Sticking an antibody to this site is a problem of mixed chemistry. The surface is mostly helical, with small greasy patches beside exposed aromatic rings, and acidic side chains close enough that a binder must answer charge as well as cover oil. Glycines and small polar residues lie between them, so the fit has to be close without being crowded. The target is a PIN domain-containing protein from Archaea, and many proteins of this fold are ribonucleases. The structures and the binding outcomes described here all come from computation, not from experiment, and whether any of these designs really binds is unknown.

Target sequence: MIADTNYIVDALKEEENALEKSKDLAEKGRTQNLCTPVVYEVMTGIEYTGSKKERVKFESMTERFTVLPYGEKSARLSGEIHAELLREGEARGTVDIQIASIALANDETLLTDDSDFEIVSEIFGLKMEEY

Starting antibody Fv, heavy chain (HC) then light chain (LC): VH: EVQLQQSGAELVKPGASVKLSCTSSGFLSKLIGAQWVKQRPEEGLEWIGRIFELFDDTKYDPKFQGKATITVDTSSNTAYLQLNSLTSEDTALYYCTRSDFDGGILYDYWGQGTLVTVSA VL: DIQMTQSPASLSASVGETVTITCRASGNIDKRLSWFQQKQGKSPQLLVYSASTLADGVPSRFSGSGSGTQYSLKINSLQPEDFGTYYCQHNSSELSTFGGGTKLEIK

Modelled complex:
Amino acid sequence: MIADTNYIVDALKEEENALEKSKDLAEKGRTQNLCTPVVYEVMTGIEYTGSKKERVKFESMTERFTVLPYGEKSARLSGEIHAELLREGEARGTVDIQIASIALANDETLLTDDSDFEIVSEIFGLKMEEY
Amino acid sequence: EVQLQQSGAELVKPGASVKLSCTSSGFLSKLIGAQWVKQRPEEGLEWIGRIFELFDDTKYDPKFQGKATITVDTSSNTAYLQLNSLTSEDTALYYCTRSDFDGGILYDYWGQGTLVTVSA
Amino acid sequence: DIQMTQSPASLSASVGETVTITCRASGNIDKRLSWFQQKQGKSPQLLVYSASTLADGVPSRFSGSGSGTQYSLKINSLQPEDFGTYYCQHNSSELSTFGGGTKLEIK
């Protein structure tokens, strides 16, 4: 399972729904992973806001969980996804496409409440789980 | 083609509160924020504050701390400005603005403005 | 806090003239400065960001320059549509400040 950026930020801020979901996954022995585009977005927020508390928590999180890379397979898939979304008039952000491609390339479910990923699920079979 | 649509004009009494909205259409990056700007009649622009949406992190000009509260609802792409304890000095046009950096180009979006009139 | 001093407060010029508007910061702002145009009854529009980068769609007769504490907006060969009020703005992650504005009148 790959966590999206909003889930990670909600967990860093100790939002109840994210903490409950994290606890549930841990109790069921389900591994949650990060990916490098999520690290990019979270670090942008940490550096821009100067959030020292969230930085410490995020560093601990990246030591605990696997961080899957945006590799060549994912990059090729991102190109396929992006091109199809452009043809459909359904443009999405580059980072969101990268996150979706890593989930697809690794056959992982994306943990997200963001409806922006629904079109990728419909066209490319991205598996999604809400929190 | 992002457009910012602000809520309609407000006529309110001194001491009341008002909550203004600014809804974006089209796609915006999670890495953008919203800013609010005040313009009194025949006067210049005053920065009120901003919110960085991803972290729900707010900053205000000291003149507006305690006066203004900026929030967002990410599910509706809507930013809010709440103004408390209104006085005649709060009579102004209020703009929301958002910026997005895409492909090495800065895009700058402004709402149409919301007129707030504080009158006894 | 950074204060922005914009000058002149008002300016009259003829079509075809070149004008320069200046902004001075109370401390070094490291080119974190934007220029806006506001026509009467309209929202502000971005002209320049990062001191010297033209926003998309802005005519090349506009140019920004400066560094440190001193910044300028230059408008070459004024056109009738250039009437309005011009503002500089300093931005940071913490605070933002507008200059007092320059009202540009043609005549």

Residues are numbered sequentially along each chain as shown, not by an antibody scheme. In the starting model, the heavy chain does most of the work. In CDR-H1, HC K30 forms salt bridges with the target's D96 and D114, HC L31 packs against Y40, E41 and T44, and HC F27 rests on G93. In CDR-H2, HC F52 covers G45 and Y48, HC L54 covers T5 and V9, HC D57 sits against T49, and HC F55 packs among V9, V42, G45 and I46 while its backbone hydrogen-bonds to K13. From the light chain, LC S93 in CDR-L3 packs on Y48. This is the first parent sequence.

The first design carries HC L28K + HC F101V, one mutation in CDR-H1 and one in CDR-H3. Neither original residue has a steady contact with the target. The pair is predicted to impair binding, so the parent sequence stays. The model gives no reliable placement for K28 or V101, and the contacts do not explain the loss or say which mutation causes it.

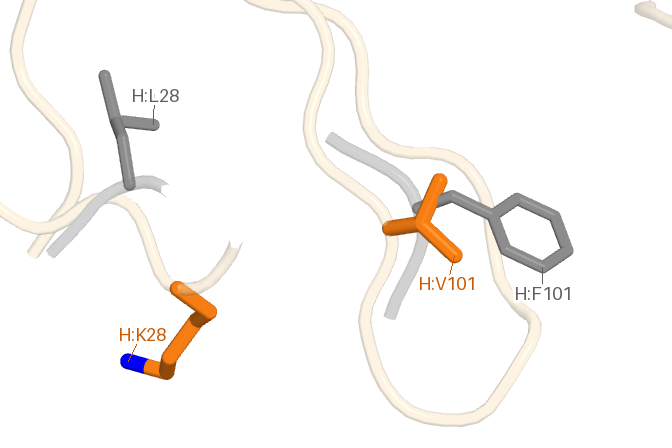
HC L28K + HC F101V laid onto the parent pose, old side chains in gray and new ones in orange, with no target residue (blue in these views) close enough to be drawn. Each close-up shows one of several predicted models, with close polar atoms joined by dashes; the discussion ignores those that don't recur across predictions.

Next comes LC D30E + LC S93L. D30, in CDR-L1, touches nothing steadily, while S93 packs on the target's Y48. Together they are predicted to impair binding, and the parent sequence is kept. The new side chains cannot be placed with confidence. Swapping a small polar serine for a bulkier, greasy leucine may contribute, but this design cannot separate the two mutations.

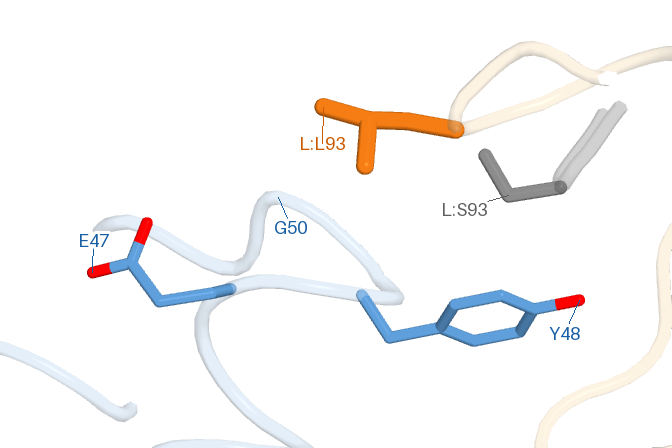
LC S93L, with the target's E47, Y48 and G50.

HC F55L changes the CDR-H2 phenylalanine that packs among V9, V42, G45 and I46. This design, too, is predicted to impair binding, and the parent sequence is unchanged. Where L55 would settle is unclear. Leucine is still greasy but smaller and not aromatic, so it probably fills the space less well.

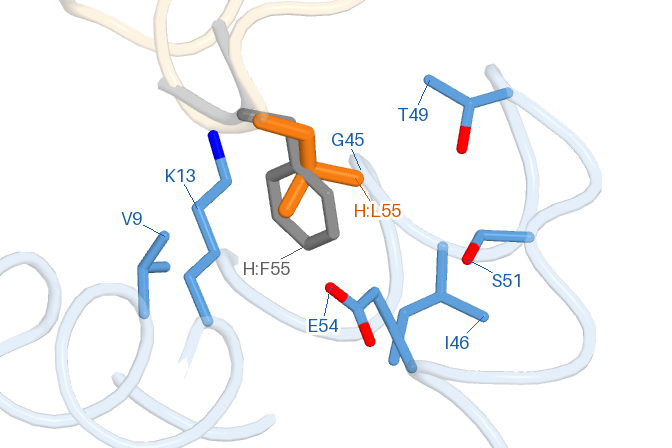
HC F55L, with the target's V9, K13, G45, I46, T49, S51 and E54.

HC F52M replaces the other CDR-H2 phenylalanine, the one lying on G45 and Y48. Binding is predicted to be strongly impaired, and the mutation is dropped. No trustworthy contacts emerge for M52. The likely cost is the aromatic ring, which methionine lacks.

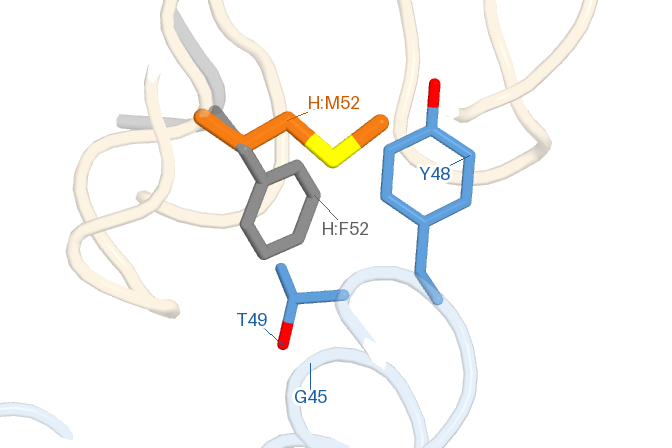
HC F52M laid onto the parent pose, with the target's G45, Y48 and T49.

LC S92M sits in CDR-L3, where the serine only grazes Y48. The mutation is predicted to impair binding, so S92 remains. The model is unsure of M92's position; a large, nonpolar side chain may simply be hard to accommodate where a small polar one stood.

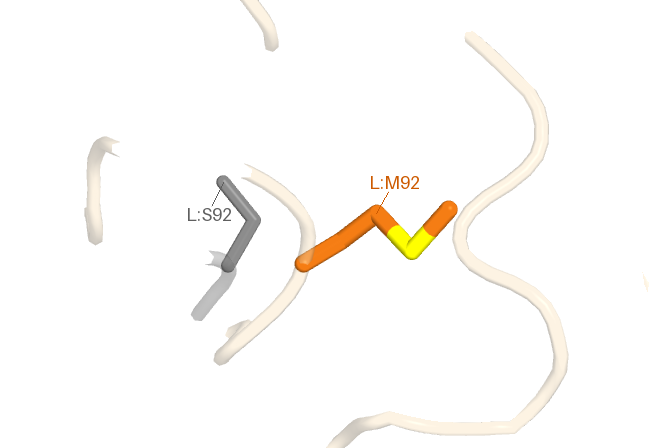
LC S92M, with no target residue close enough to be drawn.

HC D57N keeps nearly the same size but removes a negative charge from the CDR-H2 residue packed on T49. It is predicted to impair binding, and the parent sequence carries on. N57 has no dependable modelled contacts. The lost charge is the obvious difference, yet T49 is neutral, so the recorded contact does not explain why that charge should matter.

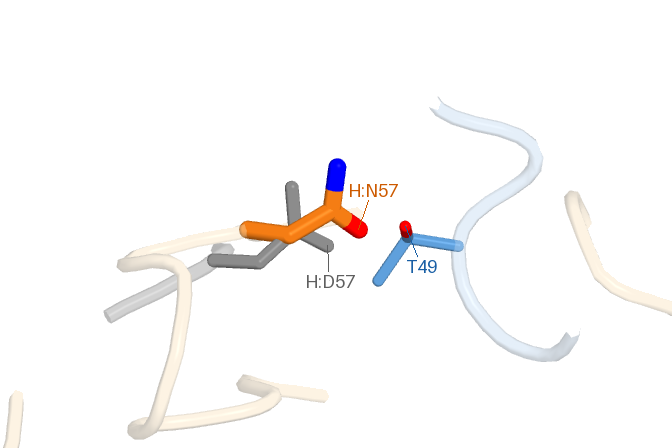
HC D57N, with the target's T49.

HC K30L turns to the CDR-H1 lysine that bridges to D96 and D114. The design is predicted to impair binding, and K30 is retained. L30 is not confidently placed, but leucine has no charge with which to pair those two acids, which probably accounts for the loss.

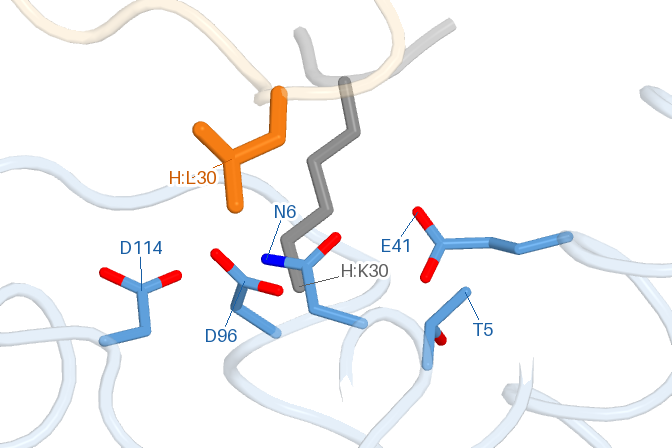
HC K30L laid onto the parent pose, with the target's T5, N6, E41, D96 and D114.

HC F55Y returns to the phenylalanine among V9, V42, G45 and I46, this time keeping the ring and adding a hydroxyl. Predicted binding is strongly impaired, and the parent sequence holds. The model does not commit to a position for Y55. The extra polar group is probably unwelcome in such greasy surroundings.

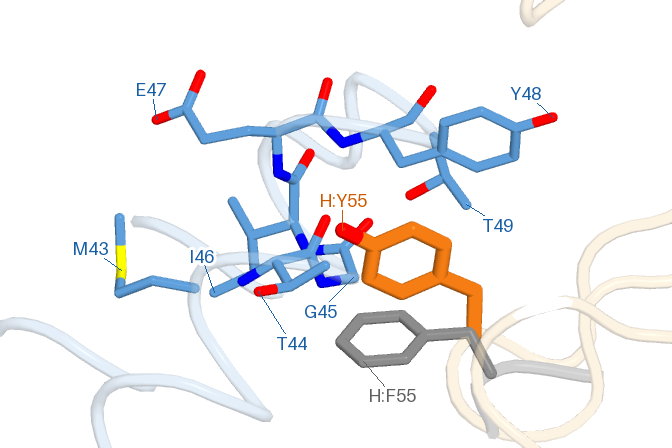
HC F55Y laid onto the parent pose, with the target's M43, T44, G45, I46, E47, Y48 and T49.

HC L54M alters the CDR-H2 leucine that packs on T5 and V9. One nonpolar side chain replaces another, and the result is predicted to impair binding; L54 stays. M54's contacts are uncertain. Methionine is longer and more flexible, so it may pack less neatly, though the contacts alone do not settle the matter.

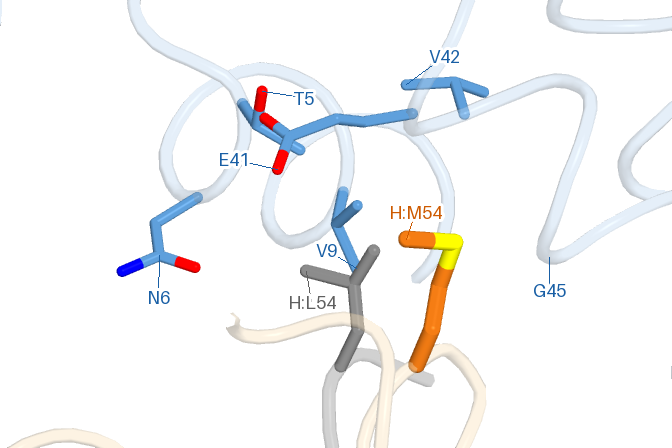
HC L54M, with the target's T5, N6, V9, E41, V42 and G45.

HC F52P revisits the residue over G45 and Y48. This mutation is also predicted to impair binding, though less severely than F52M, and the parent sequence is kept. P52 has no reliable placement. Proline, like methionine, lacks an aromatic ring, which fits both losses; why methionine fares worse is not explained.

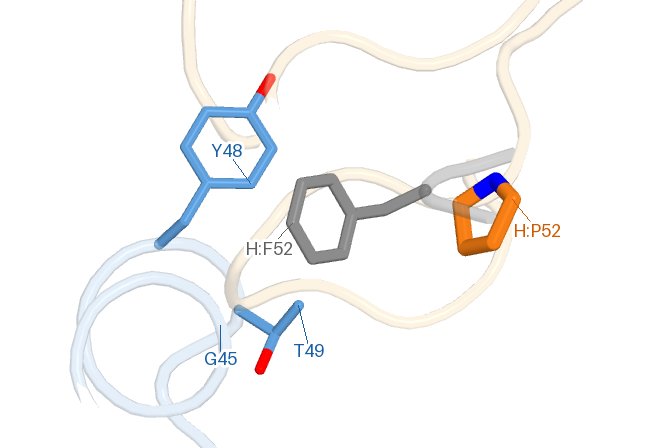
HC F52P laid onto the parent pose, with the target's G45, Y48 and T49.

LC S93M tests on its own the CDR-L3 position that packs on Y48. It is predicted to impair binding, and S93 is retained. The new side chain's contacts are not resolved. As with leucine at this position, a small polar residue gives way to a larger nonpolar one, and that is the likely trouble.

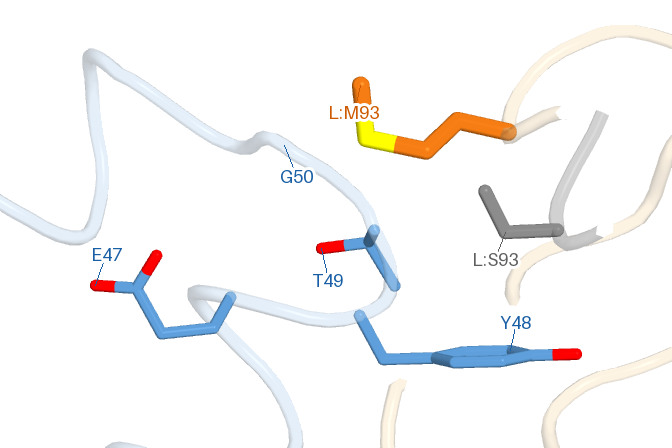
LC S93M, with the target's E47, Y48, T49 and G50.

HC T58I lies at the edge of CDR-H2, where threonine makes no steady contact. Predicted binding is essentially unchanged, and the parent sequence is not replaced. I58 makes no steady contact either, which fits the flat result. HC K30 now also packs on N6, without any predicted benefit.

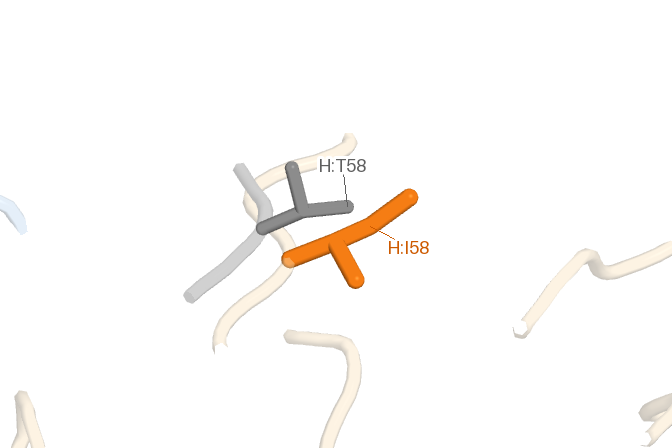
HC T58I, with no target residue close enough to be drawn.

HC G33E + HC A34S changes two neighboring CDR-H1 residues, neither of which touches the target steadily. The design is predicted to improve binding strongly, and it becomes the new parent sequence, with both mutations carried forward. E33 now hydrogen-bonds to Y48 and packs on it, while S34 still makes no steady contact. HC K30 also gains packing on T5, N6 and E41. The new polar link to Y48 is a plausible source of the gain, but the two mutations arrive together and their shares are unknown.

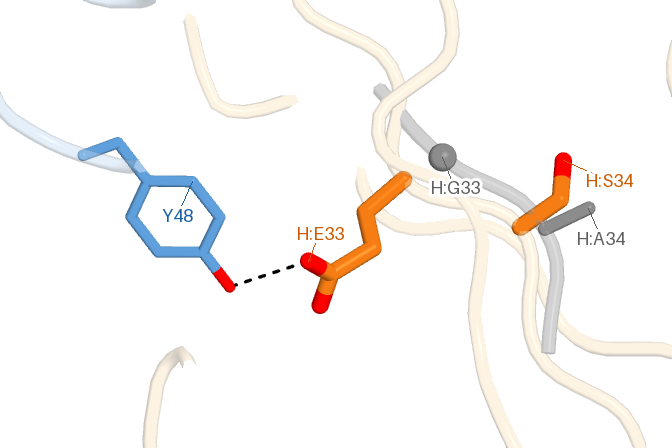
HC G33E + HC A34S, with the target's Y48.

HC E33F probes the newly introduced glutamate, which hydrogen-bonds to and packs on Y48, with S34 left in place. Binding is predicted to be strongly impaired, and E33 is kept. F33 still packs on Y48 but has no side-chain group to hydrogen-bond with it, so packing alone does not seem to suffice. Contacts from HC F52 to T49 and from HC F55 to S51 also disappear.

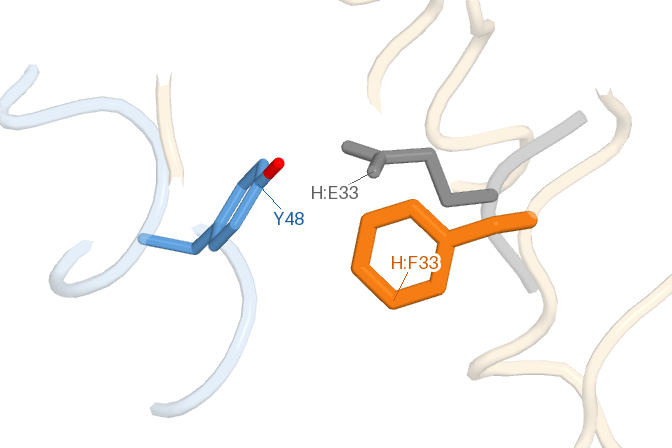
HC E33F, with the target's Y48.

HC S29G trims a CDR-H1 serine that has no steady contact. The mutation is predicted to improve binding, and it joins G33E and A34S in the new parent sequence. G29 touches nothing itself, so any benefit must be indirect, perhaps through the added flexibility of glycine. Around it, HC L28 takes over from HC F27 in packing on R92, and LC S93 gains a side-chain hydrogen bond to the backbone of Y48. Less favorably, HC D102 now lies near E41, which is also negative.

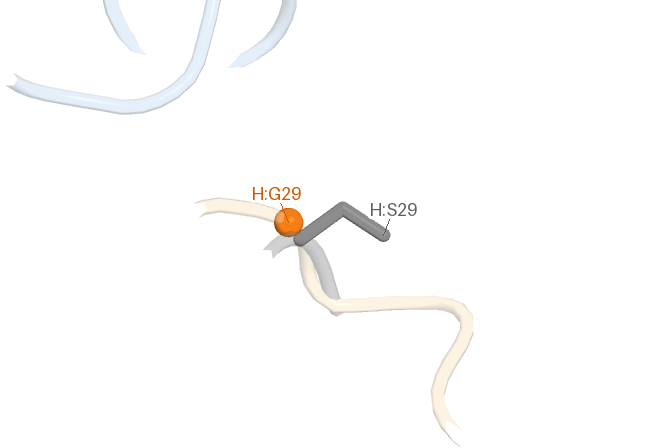
HC S29G, with no target residue close enough to be drawn.

HC L31Y enlarges the CDR-H1 leucine that packs on Y40, E41 and T44. Predicted binding is strongly impaired, and the parent sequence keeps L31. Y31 is not placed with confidence. Tyrosine is bulkier and carries a polar hydroxyl, and either feature may spoil the leucine's fit.

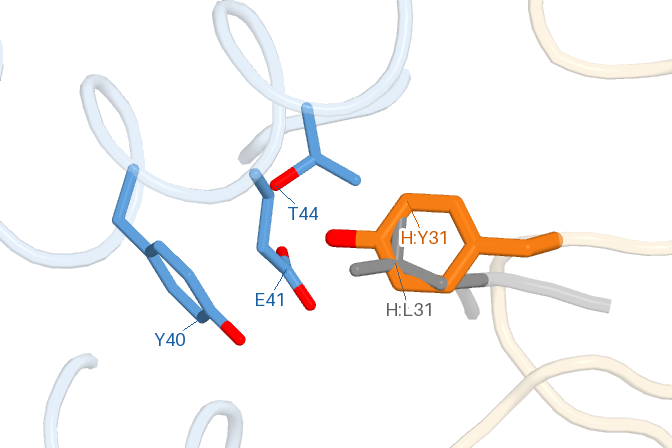
HC L31Y, with the target's Y40, E41 and T44.

HC F55G removes the whole side chain at the position that now packs on V9, G45 and I46, with its backbone still hydrogen-bonded to K13. The design is predicted to impair binding strongly, and F55 stays. G55 makes only marginal contact with V9 and K13, and the modelled antibody shifts on the target. Losing the large greasy ring probably removes much of what holds this loop in place.

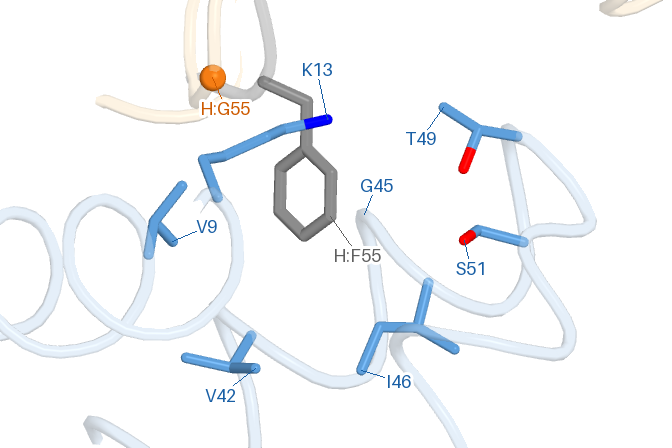
HC F55G, with the target's V9, K13, V42, G45, I46, T49 and S51.

The best design overall is therefore the starting antibody with HC S29G + HC G33E + HC A34S, predicted to bind far better than the start.

Final antibody Fv, heavy chain then light chain: VH: EVQLQQSGAELVKPGASVKLSCTSSGFLGKLIESQWVKQRPEEGLEWIGRIFELFDDTKYDPKFQGKATITVDTSSNTAYLQLNSLTSEDTALYYCTRSDFDGGILYDYWGQGTLVTVSA VL: DIQMTQSPASLSASVGETVTITCRASGNIDKRLSWFQQKQGKSPQLLVYSASTLADGVPSRFSGSGSGTQYSLKINSLQPEDFGTYYCQHNSSELSTFGGGTKLEIK

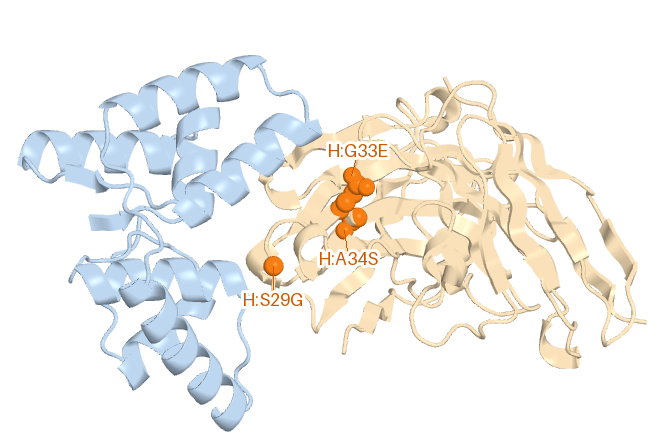
The whole final complex, target in pale blue and binder in pale orange, with the side chains that differ from the start shown as orange spheres.

The model is moderately confident in this interface, and the predictions favor a clear division of labor. At HC 55, they favor phenylalanine against V9, G45 and I46: leucine, tyrosine and glycine all fare worse, so the position seems to want a ring that is both large and free of a hydroxyl. HC 52, over G45, Y48 and T49, also favors phenylalanine over the two non-aromatic residues tried. Leucine is preferred at HC 31, beside Y40, E41 and T44, and at HC 54, beside T5 and V9, though each rests on a single substitution.

Charge matters as well. HC K30 suits the acidic pair D96 and D114, and a neutral replacement is predicted to cost binding. HC D57 is better left as aspartate, for reasons the contacts leave open. Near Y48, the predictions favor glutamate over phenylalanine at HC 33, but its advantage over the original glycine was seen only alongside A34S. Serine suits LC 93, and probably LC 92, better than the larger nonpolar residues tried.

What to avoid, then, is a hydroxyl or a missing ring at HC 55, a non-aromatic residue at HC 52, the loss of positive charge at HC 30, and greasy bulk in CDR-L3. The S29G result adds that a residue touching nothing can still change the predicted binding, so positions behind the contact surface deserve attention too.